# Editing a minibinder against an HTH LytTR-type domain-containing protein

The target is an HTH LytTR-type domain-containing protein.

Target sequence: MESINLENNLKLSFEKLPHTIRLIISKTDEEWVCKKETLKKLFEFVNIDQAHVFRGRLQLIKIDDRITIQIKNENISTISAKTFKEVLNKLK

Starting binder: NKDFTIDKTFTVDDIKFRLIFKNVGGKPSATLFMDSDKESKSYTATFTEDELWEGMNKLVDEFESSLTRKDSIKLDKELDKIFFRIHDIIHQ

Predicted structure:
Amino acid sequence: MESINLENNLKLSFEKLPHTIRLIISKTDEEWVCKKETLKKLFEFVNIDQAHVFRGRLQLIKIDDRITIQIKNENISTISAKTFKEVLNKLK
Amino acid sequence: NKDFTIDKTFTVDDIKFRLIFKNVGGKPSATLFMDSDKESKSYTATFTEDELWEGMNKLVDEFESSLTRKDSIKLDKELDKIFFRIHDIIHQ
Repeated sequence: MESINLENNLKLSFEKLPHTIRLIISKTDEEWVCKKETLKKLFEFVNIDQAHVFRGRLQLIKIDDRITIQIKNENISTISAKTFKEVLNKLK
Repeated sequence: NKDFTIDKTFTVDDIKFRLIFKNVGGKPSATLFMDSDKESKSYTATFTEDELWEGMNKLVDEFESSLTRKDSIKLDKELDKIFFRIHDIIHQ
């Protein structure tokens, strides 16, 4: 399982499943939200200049080289697309 | 592949759910029914065979406001089991 440390003791974790990647936002080891998508579509997301994946409680919004992470429409962190893509490459 | 229907019931804590997934002419449709002490609700999502996890995410998203955070995560996990089977049927 790969992860990216976020602000305020939050963490974005990537769990590889047979057909999908499960993205998990947690705080202090308590899972707040998760969503699933295929690795193919996550690579498509990270390689497009403006993109939006997930539409519910968790949203990822990419503008150029930055990905904003929202929970309940509140910005909780912003990470670089490069960092996100490096994690995706490890999940291949 | 042939047309098919999956009709599954399951519970999350004290909340009863029923998923009816239909694939007719290669056009998926999924209806999720919820019945709890406080609320009965249903929602139908339509999507393409290439959008299975997007469709599953739509179902979870629609019911997140009616559920606790923990129950949303459990719903997601239960639907994932069913959608793995659906994926295998579609892509066999």

Every structure and every effect on binding described here comes from computational prediction, not from measurement.

## The binder's helices

Problem: What does D88H, in the binder's helix 2, do to predicted binding?

Solution: It weakens it, and the edit is dropped. D88 hydrogen-bonds to the target's H19. The histidine variant cannot be placed reliably on the target, so the cause is uncertain.

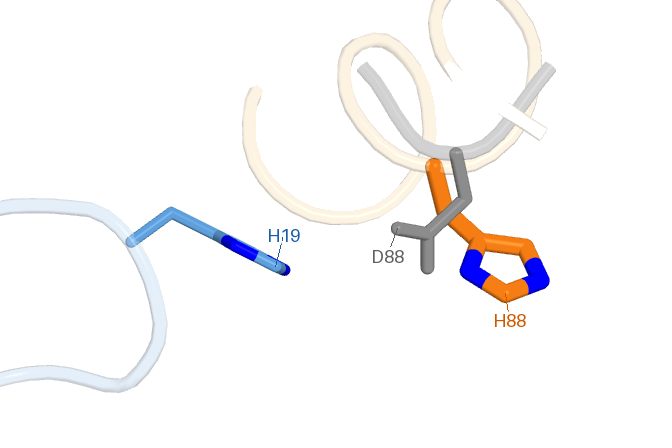
D88H beside target H19, with the old side chain gray, the new one orange and target residues blue. Here and below, any dashes link polar atoms that lie close in one sampled model; the description keeps to bonds found in a majority of the models.

Problem: How does N57Y, in helix 1, fare?

Solution: It ranks worse, so N57 stays. The asparagine hydrogen-bonds to the backbone of target K36. A bulky ring may not fit so near that strand, though there is no dependable model of the variant to confirm this.

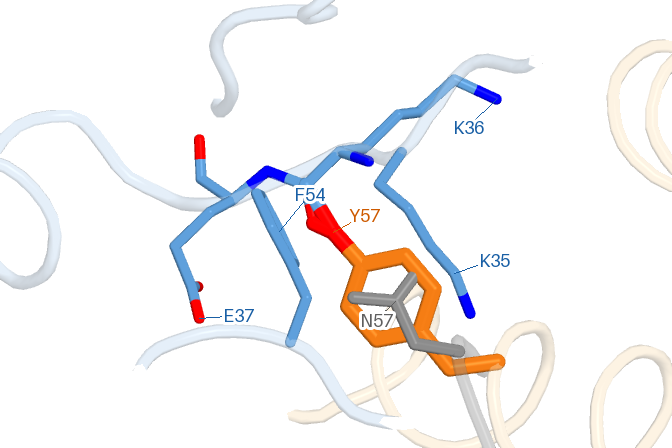
N57Y with target K35, K36, E37 and F54.

Problem: K77R exchanges one positive side chain for another in helix 2. Does it matter?

Solution: The modelled interface improves, and this variant becomes the parent sequence on which the next edit is made. K77 sits near the like charge of target R22. Arginine does too, but it also rests against R22 and forms a salt bridge with target E31, while binder D80 gains a bridge to R22. Arginine's flat, charged tip can stack on another arginine when acids are nearby, which may explain the gain.

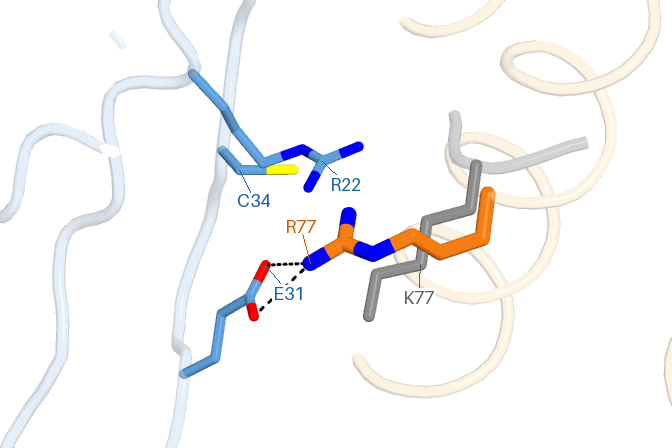
K77R with target R22, E31 and C34.

Problem: What happens when D76Q removes a charge from helix 2?

Solution: The variant ranks far worse and is discarded. In the parent sequence, D76 lies against target C34, whereas glutamine yields no trustworthy arrangement of the complex. A short acid may suit the nearby target K36, which D76 bridges in the starting design.

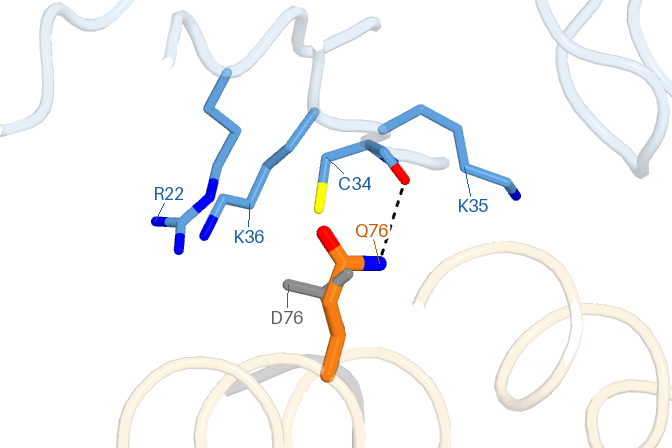
D76Q with target R22, C34, K35 and K36.

Problem: F84E replaces an aromatic ring in helix 2 with an acid. What follows?

Solution: Predicted binding is stronger, and the edit joins the parent sequence. F84 touches target L17, P18 and T20, and glutamate trades those contacts for a salt bridge with target K36. Charge pairing seems to be worth more here than hydrophobic packing against the loop.

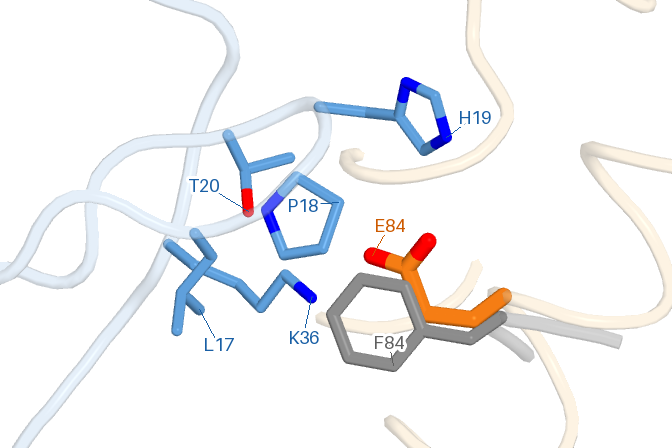
F84E with target L17, P18, H19, T20 and K36.

Problem: How does the design respond to S72L, also in helix 2?

Solution: It ranks better, so L72 is carried forward with R77 and E84. Serine only grazes target R57, while leucine packs against it. Binder D61 also gains packing and a salt bridge with R57, though it loses its hydrogen bond to the backbone of target G56. Leucine plausibly steadies the long arginine where D61 can reach it.

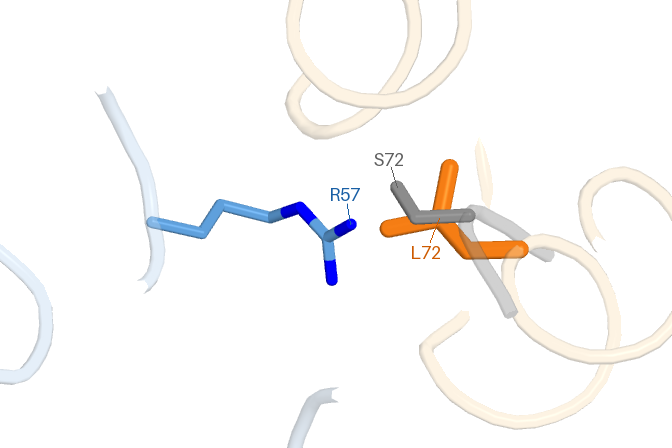
S72L with target R57.

## A strand and a loop behind the interface

Problem: What does S40T do in the binder's strand 4?

Solution: Predicted binding is essentially unchanged, and the parent sequence stands. Neither serine nor threonine keeps up any contact with the target.

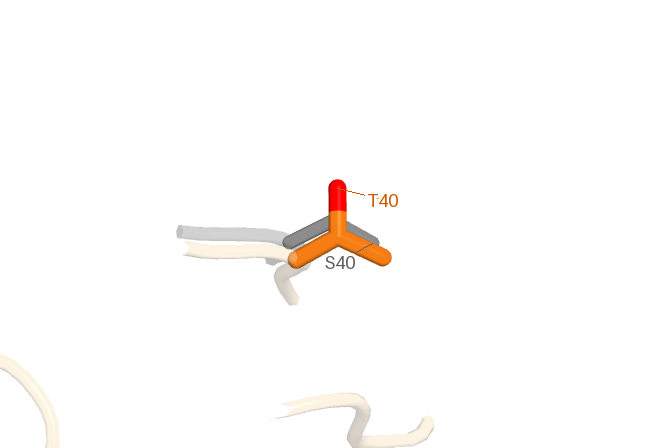
S40T, with no target residue near enough to draw.

Problem: And D14G, in a binder loop?

Solution: It ranks about the same and is not kept. Neither residue engages the target consistently. Elsewhere, a salt bridge appears between binder D50 and target K41, without evident benefit.

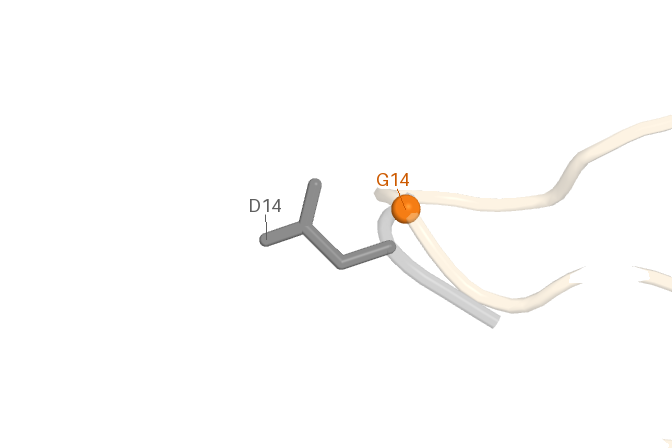
D14G, with no target residue close enough to show.

## Across the target's strands

Problem: W53H puts a smaller, more polar ring in helix 1. How does it rank?

Solution: Worse, so W53 remains. Tryptophan lies against target T20 and K36. Histidine keeps those contacts and adds packing and a hydrogen bond with target E37, but K36 loses its packing with binder D80 and its bridge to binder E84. The larger ring may help hold that lysine among its acidic partners.

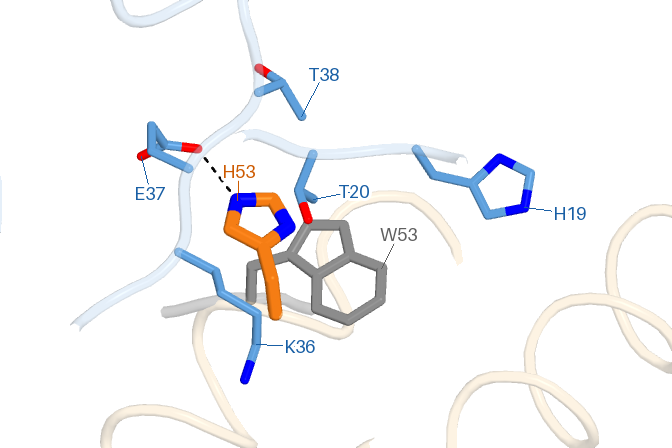
W53H with target H19, T20, K36, E37 and T38.

Problem: What is the effect of R69H in helix 2?

Solution: The modelled interface deteriorates sharply, and the edit is rejected. R69 forms a salt bridge with target E30 and leans on target W32. Histidine still meets W32 and hydrogen-bonds to the backbone of target E31, but the bridge is gone, which is the likely cost.

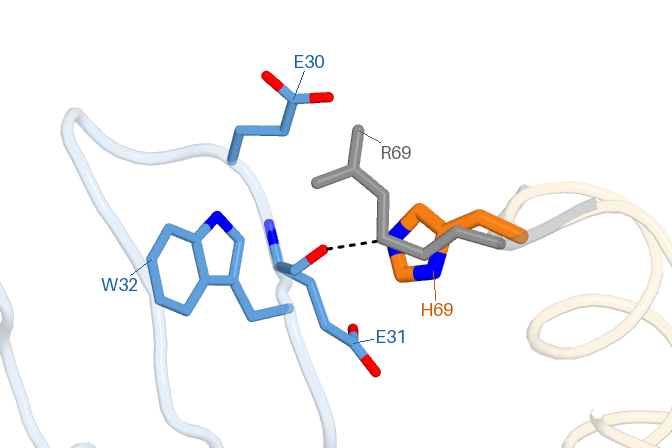
R69H with target E30, E31 and W32.

Problem: D80A trims a helix 2 side chain to a methyl group. What results?

Solution: Predicted binding is greatly reduced, and D80 stays. The aspartate bridges to target R22 and K36, whereas alanine merely touches K36. Binder E84 also loses its bridge to K36, although binder D76 gains one. Leaving the lysine without a polar partner at position 80 may be the trouble.

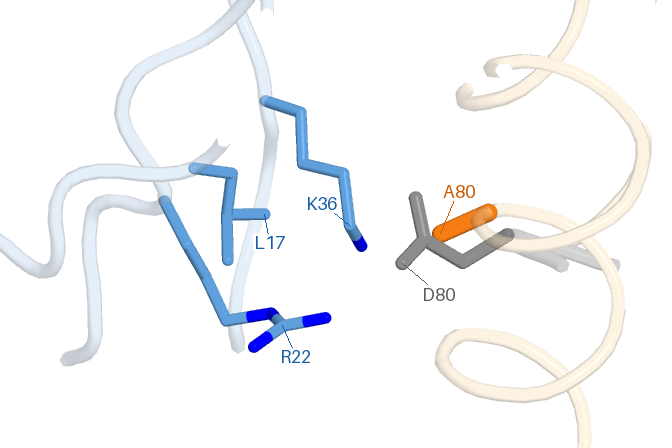
D80A with target L17, R22 and K36.

Problem: I73R adds a positive charge to helix 2. Does the ranking move?

Solution: Hardly, and the parent sequence is retained. Isoleucine and arginine both sit against target E31, and no salt bridge forms despite the opposite charges.

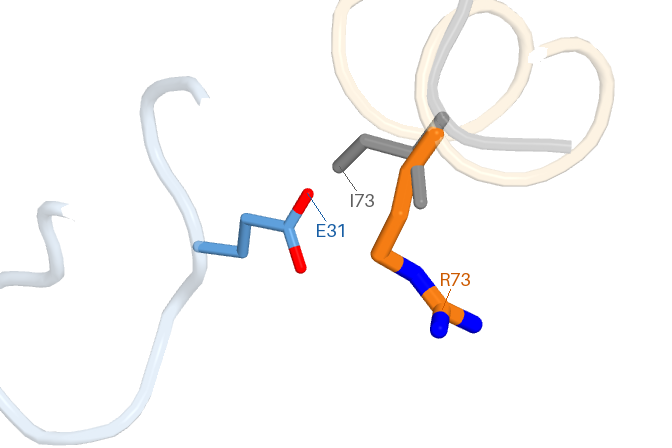
I73R with target E31.

Problem: How does the binder take D80T?

Solution: Predicted binding is about level, and the edit is not adopted. The aspartate's bridges to target R22 and K36 disappear, and nearby contacts shift much as they do with alanine. Threonine, however, hydrogen-bonds to K36 as well as touching it. This suggests that a polar contact with the lysine matters more than a full charge.

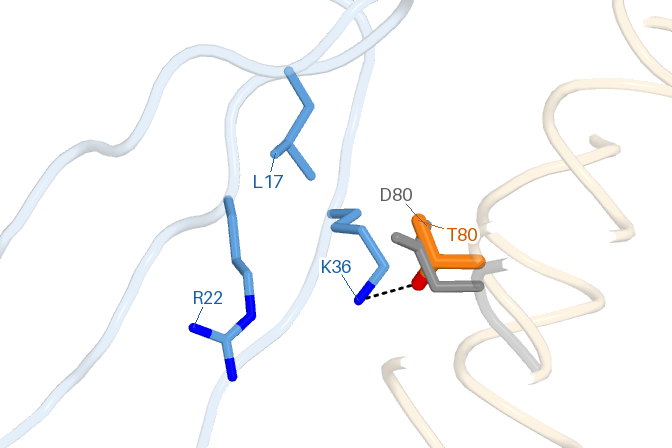
D80T with target L17, R22 and K36.

Problem: What about I73K in helix 2?

Solution: The modelled interface holds steady, and I73 stays. Lysine contacts target E31 as isoleucine does, again without a salt bridge. The hydrocarbon part of each side chain may be all this position uses.

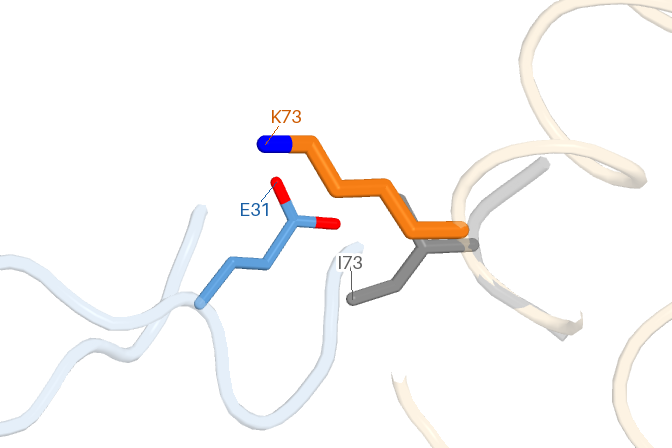
I73K with target E31.

Problem: Where does the binder edit R69S land?

Solution: It ranks far worse than the parent sequence and is set aside. Serine hydrogen-bonds to target R57 but gives up arginine's contacts with target E30 and W32. Binder D61 and E64 also lose their bridges to target R57 and K72, respectively. As with histidine, the missing E30 pairing is a probable cause.

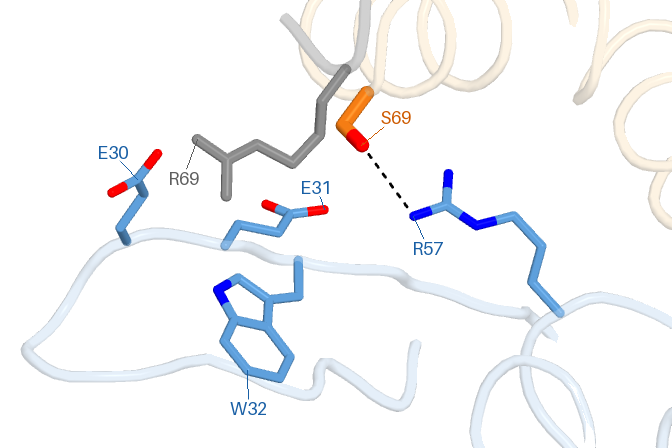
R69S with target E30, E31, W32 and R57.

Problem: R77E reverses a charge in helix 2. What does that do?

Solution: Predicted binding is much weaker, so R77 is kept. Arginine's contacts with target R22 and E31 vanish, and glutamate finds no lasting partner, not even the positive R22. Binder D80 also loses its bridges to target R22 and K36, suggesting that R77 helps organize the surrounding charges.

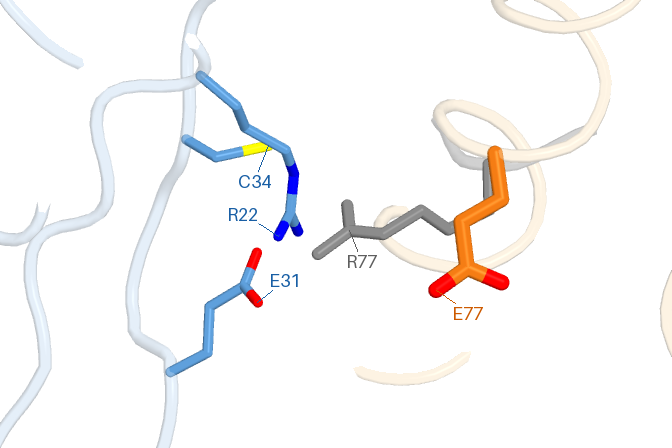
R77E with target R22, E31 and C34.

## The whole interface

The best design carries S72L, K77R and F84E. It ranks far better than the starting binder, and its interface is predicted with confidence.

Final sequence: NKDFTIDKTFTVDDIKFRLIFKNVGGKPSATLFMDSDKESKSYTATFTEDELWEGMNKLVDEFESSLTRKDLIKLDRELDKIFERIHDIIHQ

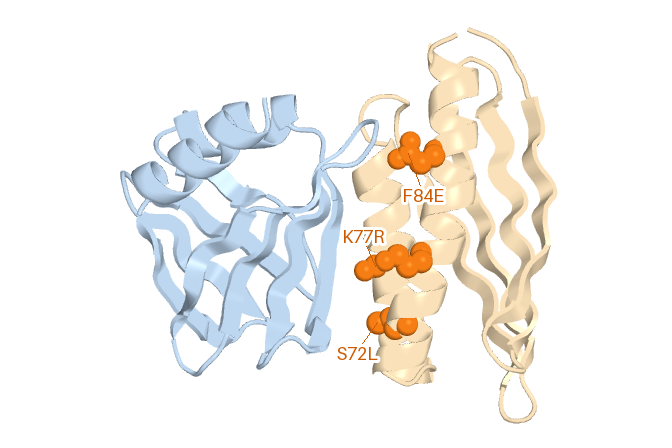
The final complex, with the target pale blue, the binder pale orange and the side chains changed by S72L, K77R and F84E as orange spheres.

The predictions favor a binder that matches the mixed charges along the target's strands. On helix 2, that means arginine at 69 for target E30 and W32, and arginine at 77 for target R22 and E31. Target K36 is best served by an acid at 84, aspartate or threonine at 80, tryptophan at 53 and asparagine at 57 for its backbone. Leucine at 72 suits target R57, alongside binder D61. Aspartate is preferred over the alternatives tried at 76 and 88, for less certain reasons.

Binder positions 14, 40 and 73 tolerate the edits tried without gaining from them. The predictions argue against tyrosine at 57 and histidine at 53 or 88, and most strongly against losing arginine at 69, glutamine at 76, an acid at 77 and alanine at 80.